# Substitutions at the interface of a sortase minibinder

The starting design was a 90-residue helical minibinder that lay against a bacterial sortase, mainly through its first and third helices.

Target sequence: MILYHGSNLAIIKPDILHSRSRVDFGQGFYLTPHYEQAKQWCRKFMTLKKTGVISSYEFDTSAYKECKVLRFDYYDEKWLDFIVGCRSGKPADDYDIIEGGVANDKVFNTIELFLSDLIDKKEVIKRLKYEKPNWQICLKKQCVIDKYLKFTGSEAL

Starting sequence: MLSNKELAKLYVKKFTRYRTMVEEIADAEGLDEEERKKELKEALEELKIYMEQVESLIKEAKKDGDKKFYKAYKKLHSRMKELYEHYKNQ

Here is the predicted structure of the unmutated complex.
């Protein structure tokens, strides 16, 4: 399957050791099957007066049968608790691949209202239930990247 | 004059914006170490200004006896401070 990564440069050989740990699913290499989502990720670099670059990869889907996978199909309570834990520094290294919805600016603002007691957890889930589908796939280990992910090209924006 | 409901939403939005900005600067793959530290310091200085404004909101809510917004502002400030302290030394 084709996956995309948005950055300010082409990532020919992704390296987990240089990723930060306080993100949605913890340390790892983050990809999306949605080209427009990767393009939106690049817009932050254009605001910093940097070039946006989309890297493209072929991902071997046999990984889903051979690896330990955690999948969140919905913005539900389990997804919310996991995201909050990972962004607070809780390790997520028990899995090879974690995938689910992205905590973008709109989603994160809703979560922050919850954390400030301005809305309850039920209201978070209700607001997020009808959000447009977004998707991220986090490859948690270098061996997963090396075995299943192949760089196929890049595009400067 | 903004209500506490409006102010709380405003400062949650400001914090969310600066959290995203700080995390994006910290994760920028094309910045060298010196450039990253400079950009991060500038973003954190702006975050600190908003933290001080939230401190004023905490004081006003306490003075007015508004327990709901006093607690909300304290929780927001605590997370702003955690973000600031986490990145201040990086």
């Amino acid at each position: 399957m084709i996956l995309y990564h948005g950055s300010n440069l082409a990532i020919i050989k992704p390296d987990i050791l240089h990723s930060r740990s306080r993100v949605d699913f913890g340390q790892g290499f983050y990809l999306t099957p949605h080209y427009e989502q990767a393009k939106q990720w690049c817009r932050k670099f254009m605001t910093l007066k940097k070039t946006g670059v989309i890297s493209s990869y072929e991902f071997d889907t046999s990984a889903y049968k051979e690896c330990k996978v955690l999948r969140f199909d919905y913005y539900d309570e389990k997804w919310l608790d996991f995201i909050v834990g990972c962004r607070s520094g809780k390790p997520a290294d028990d899995y090879d691949i974690i995938e689910g919805g992205v905590a973008n600016d709109k989603v994160f603002n809703t979560i922050e209202l919850f954390l400030s007691d301005l809305i309850d957890k039920k209201e978070v889930i209700k607001r997020l239930k009808y959000e447009k589908p977004n998707w991220q796939i986090c490859l948690k280990k270098q061996c997963v990247i090396d075995k299943y992910l192949k760089f196929t090209g890049s595009e400067a924006l | 004059m903004l209500s506490n409901k409006e102010l709380a939403k405003l400062y949650v939005k400001k914090f969310t914006r600066y959290r995203t900005m700080v995390e994006e600067i910290a994760d920028a793959e094309g910045l060298d170490e010196e450039e990253r530290k400079k950009e991060l310091k500038e973003a954190l200085e702006e975050l600190k200004i908003y933290m001080e404004q939230v401190e004023s909101l905490i004081k006003e809510a306490k003075k007015d006896g508004d327990k709901k917004f006093y607690k909300a502002y304290k929780k927001l400030h605590s997370r702003m401070k955690e973000l600031y302290e986490h990145y201040k030394n990086q």

Binder helix 1 ran from target L118, past E112 and F108, to K44 and R20. The following loop met target S7, I11, F45 and K50, while helix 3 covered target E112 and L115 to L118. All structures and binding effects described here were computed rather than measured, and are best read as plausible estimates. Each design was compared with its parent sequence, the best obtained up to that point.

## E24K and A28G

Upon E24K and A28G, the complex was predicted to form less readily. Binder position 24, in helix 1, moved from target K44 to W41 and F45, while glycine removed the loop's contact with F45. Repulsion from K44 or the lost packing may have been responsible, and neither substitution was kept.

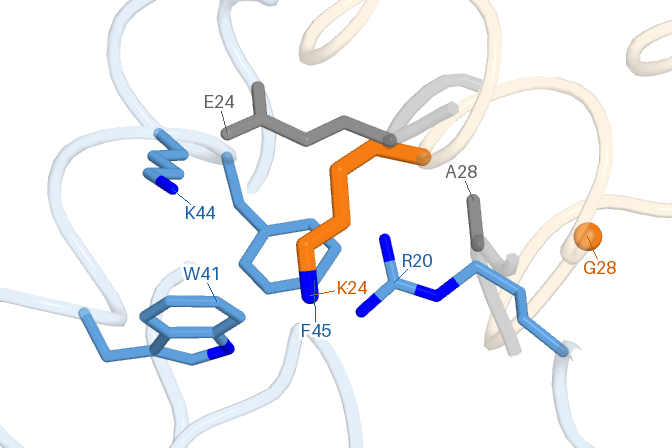
E24K and A28G near target R20, W41, K44 and F45, with old side chains gray, new ones orange and target residues blue. Only one of the repeated predictions is pictured each time, with dashes for its possible hydrogen bonds; the discussion ignores those that don't recur across predictions.

## R79Q

The R79Q variant lost predicted affinity and was discarded. In helix 3, the arginine had formed a salt bridge with target E112 and hydrogen bonds to S116 and the L115 backbone. With the shorter, uncharged glutamine, the binder could not be placed reliably, suggesting that this network anchored it.

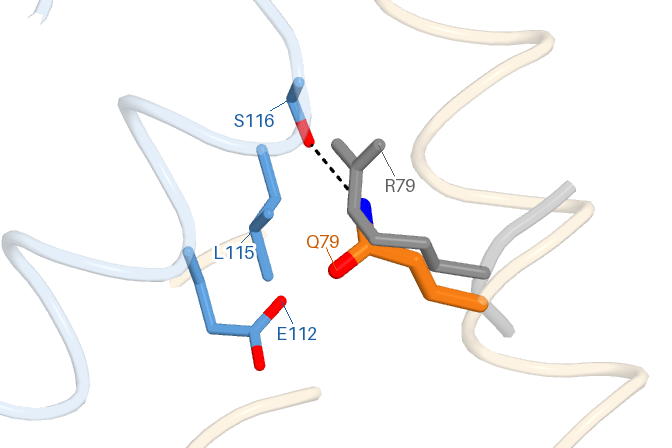
R79Q beside target E112, L115 and S116.

## E23D and A28M

The binder bearing E23D and A28M was predicted to engage the target more tightly than its parent. In helix 1, position 23 exchanged a salt bridge to target R87 for contact with R20. In the loop, methionine reached target N8, F45, L48 and K50, where alanine had met only F45. Fuller coverage of this partly hydrophobic patch plausibly helped, although the two effects were not separated. Both substitutions were carried forward.

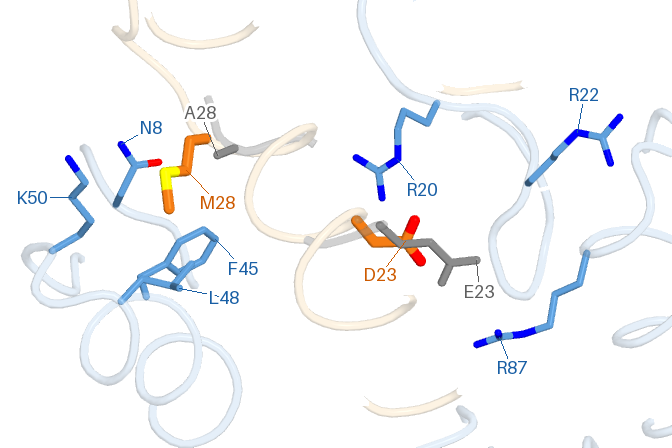
A28M and E23D among target N8, R20, F45, L48, K50 and R87.

## V12A and R19S

With V12A and R19S, both in helix 1, the modelled complex was likely looser. Alanine only grazed target E112 and L113, against which valine had rested. Serine still met target F108 but lost arginine's salt bridge to E112 and hydrogen bond to the R22 backbone. Either truncation could explain the loss, and the parent sequence stood.

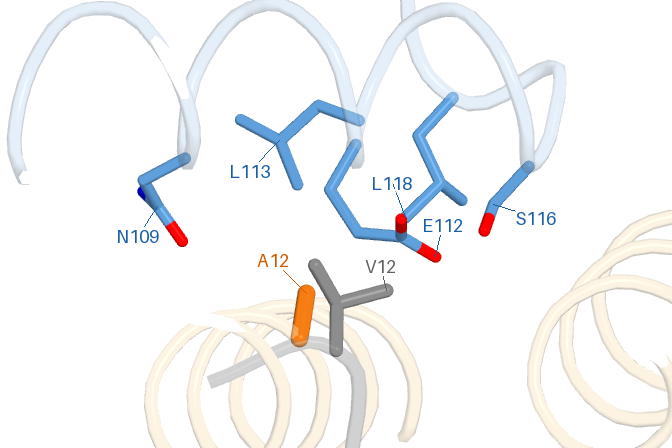
V12A facing target N109, E112 and L113.

## T16V and L31F

For T16V and L31F, the computed verdict on binding was neutral. Valine, similar in shape to threonine, preserved the helix 1 contacts with target F108, N109 and E112 and added D105. In the loop, leucine had only brushed target K50, and phenylalanine found no lasting partner. Neither substitution was retained.

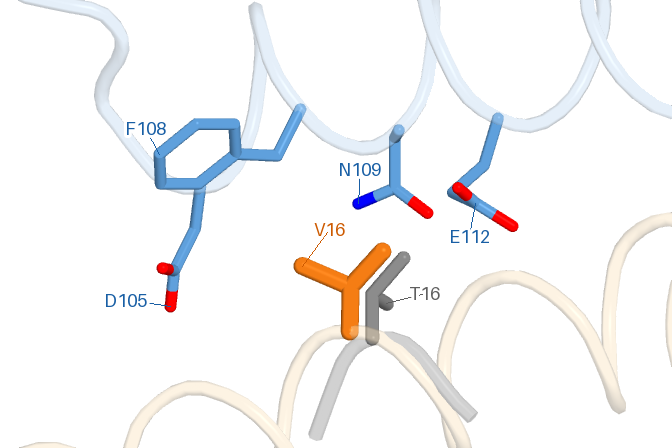
T16V against target D105, F108, N109 and E112.

## T16A, M28L and E29P

After T16A, M28L and E29P, the complex was expected to form less readily. Of their former target contacts, binder position 16 kept only F108 and position 28 only F45. Proline preserved the backbone hydrogen bond to target N8 but lost L9. Thinner packing probably accounted for the result, and all three were dropped.

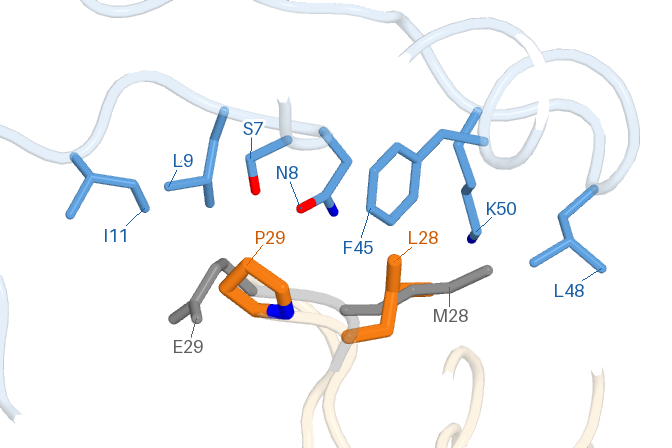
E29P and M28L near target N8, L9, I11, F45, L48 and K50.

## K13R

The K13R variant kept its predicted affinity. Both side chains at this helix 1 position barely reached target N109, so exchanging one positive residue for another apparently mattered little. The parent sequence was unchanged.

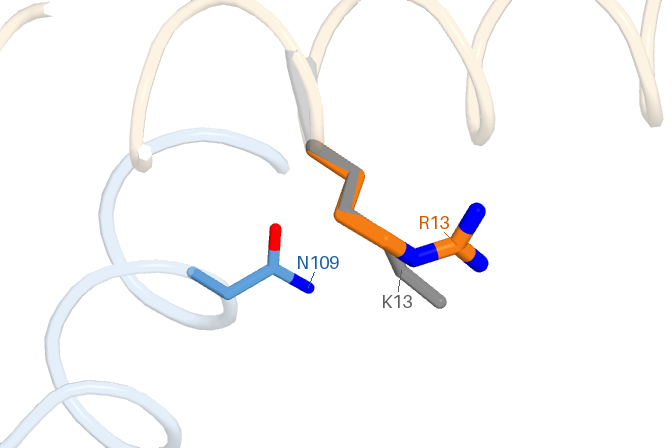
K13R beside target N109.

## T16R, M28Y and E29Q

The binder bearing T16R, M28Y and E29Q was predicted to engage the target far less tightly and was rejected. No reliable bound arrangement emerged, leaving no new contacts to interpret. Arginine may have crowded threonine's site against target F108, N109 and E112, or the rigid tyrosine may have fitted poorly where methionine had lain.

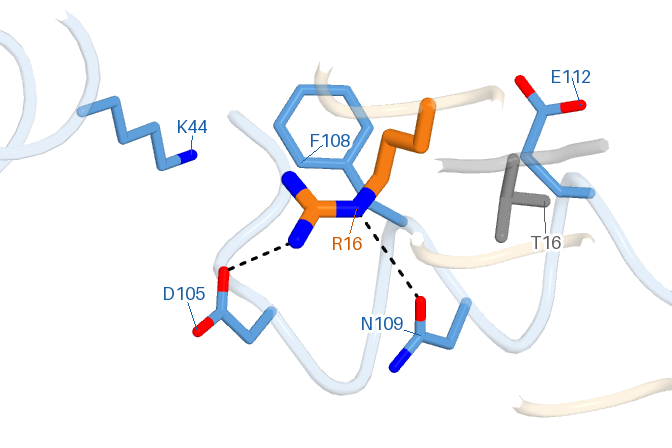
T16R among target K44, D105, F108, N109 and E112.

## E29L and E82D

With E29L and E82D, the modelled complex was likely no tighter or looser than the parent's. Leucine retained the loop's backbone hydrogen bond to target N8 and its packing against L9 and I11, suggesting that glutamate's charge was dispensable. Position 82, in helix 3, lost only a marginal contact with target R22. Neither was adopted.

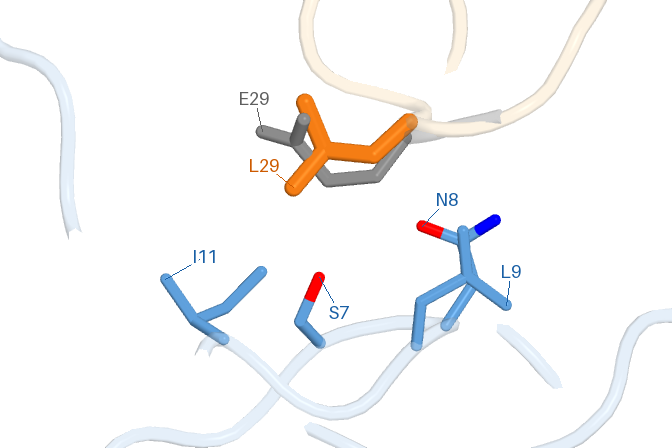
E29L alongside target S7, N8, L9 and I11.

## M1G, E24T and E39R

For M1G, E24T and E39R, the predicted verdict was favorable. Threonine at position 24 met target F45 and L48 as well as K44, and its methyl group may have suited this surface better than a carboxylate. Binder R39, in helix 2, came near the like-charged target K50, while position 1 still had no stable contact. Although E24T offered the clearest explanation, its effect was not isolated, and all three entered the parent sequence.

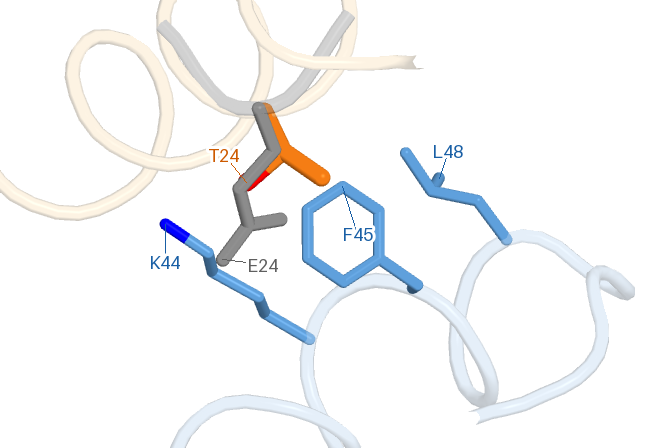
E24T against target K44, F45 and L48.

## T20S

Upon T20S, the complex was predicted to form more readily. In helix 1, threonine had touched target D105 and hydrogen-bonded to it, whereas serine bonded to both D105 and K44. Removing the methyl group perhaps freed the hydroxyl to bridge them. The substitution was kept.

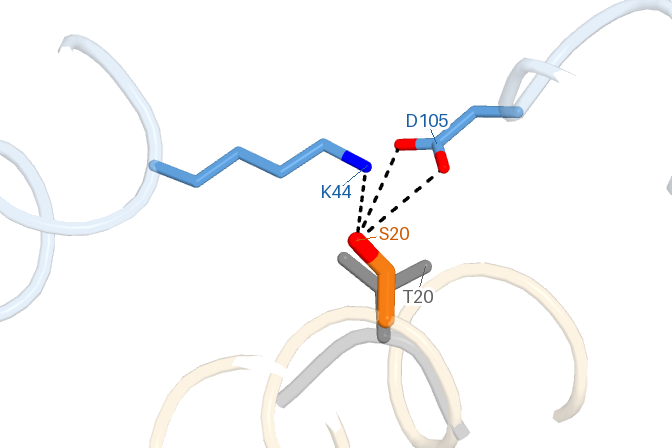
T20S with target K44 and D105.

## D23E, D27L and E29P

The variant carrying D23E, D27L and E29P lost predicted affinity. Both helix 1 aspartates had formed salt bridges with target R20. Glutamate paired with target R87 instead, and leucine lay against S19 and R20 without offering a charge. Since proline preserved the loop's contacts at position 29, the lost pairing with R20 seemed the likelier cause. The design was set aside.

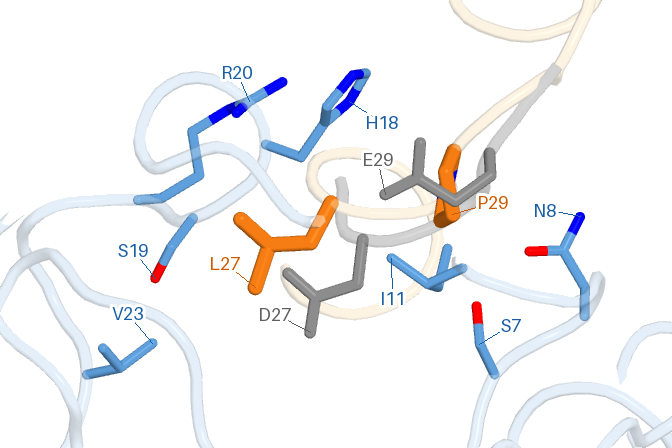
E29P and D27L near target N8, I11, S19 and R20.

## D23H and E29D

The binder bearing D23H and E29D was expected to engage the target less tightly than its parent. Histidine rested against target S21, giving up salt bridges to R20 and R87. Aspartate at position 29 kept the existing contacts and added a hydrogen bond to target S7, which apparently did not compensate. Neither was carried forward.

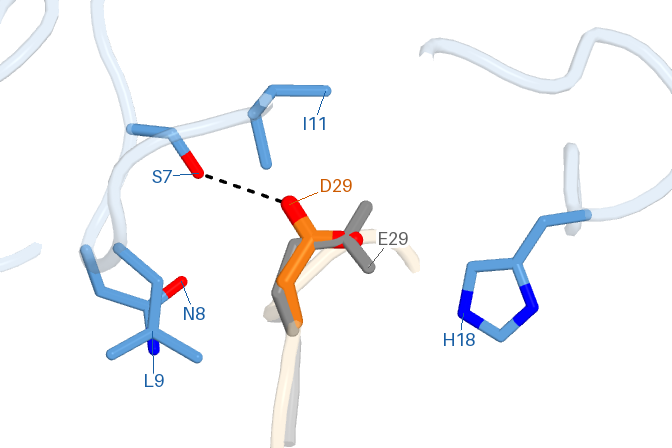
E29D beside target S7, N8, L9 and I11.

## F15H and H86E

With F15H and H86E, the modelled complex was likely tighter, and this design became the parent. Binder position 15, in helix 1, still met target E112, and position 86, in helix 3, still met target R22, so these contacts alone did not explain the gain. Polar histidine may have suited E112, and glutamate may have complemented R22. Binder R39 and R79 also gained hydrogen bonds to the backbones of target L48 and E112, respectively.

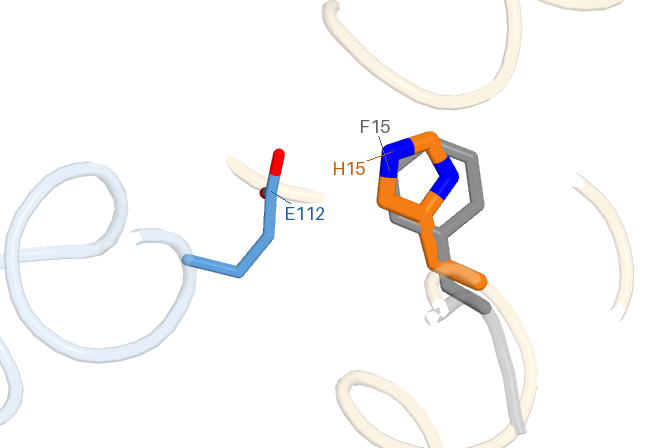
F15H against target E112.

## M21F

For M21F, the computed verdict was neutral. Both helix 1 side chains rested against target L48, so the ring found no new partner. Binder T16 lost contact with target D105, and binder R39 lost its hydrogen bond to L48, without evident net cost. Methionine was retained.

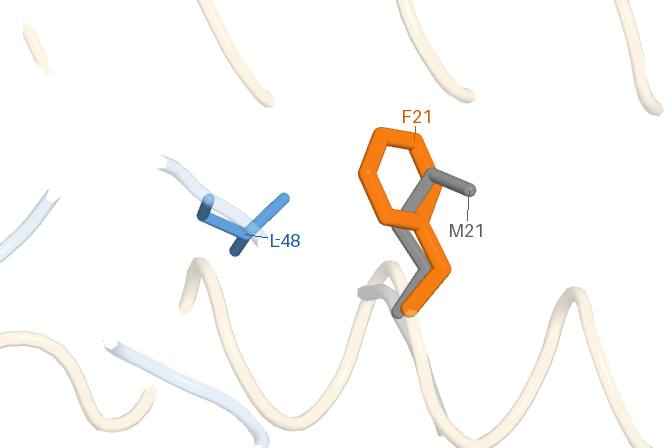
M21F beside target L48.

## The resulting design

The best design carried M1G, F15H, T20S, E23D, E24T, A28M, E39R and H86E. It was predicted to bind far better than the starting design, with a confidently modelled interface.

Final sequence: GLSNKELAKLYVKKHTRYRSMVDTIADMEGLDEEERKKRLKEALEELKIYMEQVESLIKEAKKDGDKKFYKAYKKLHSRMKELYEEYKNQ

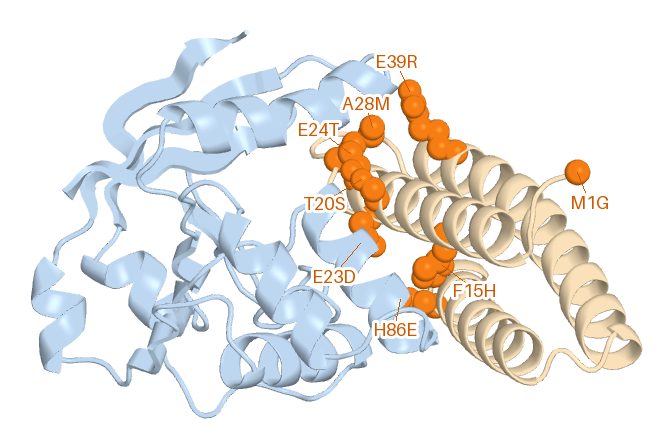
The whole final complex, with the target pale blue, the binder pale orange and side chains differing from the start as orange spheres.

## What the predictions favored

The predictions favored complementary charges: binder R79 against target E112, and aspartates at binder positions 23 and 27 against target R20. Serine was preferred to threonine at position 20, between target K44 and D105. Of these preferences, only those at positions 79 and 20 rested on single substitutions.

The better designs covered target F45 and L48 with a compact threonine at binder position 24 and a flexible methionine at 28. They kept valine at 12, arginine at 19 and threonine at 16, where valine was also tolerated, and they benefited from histidine at 15 together with glutamate at 86. Binder positions 13, 21, 29, 31 and 82 each accepted an alternative without clear effect.

Although mostly drawn from combined substitutions, the predictions argued against shortening the side chains at binder positions 12, 16, 19 and 28, introducing bulky residues at 16 and 28, placing lysine at 24, or disturbing the salt bridges to target R20 and E112.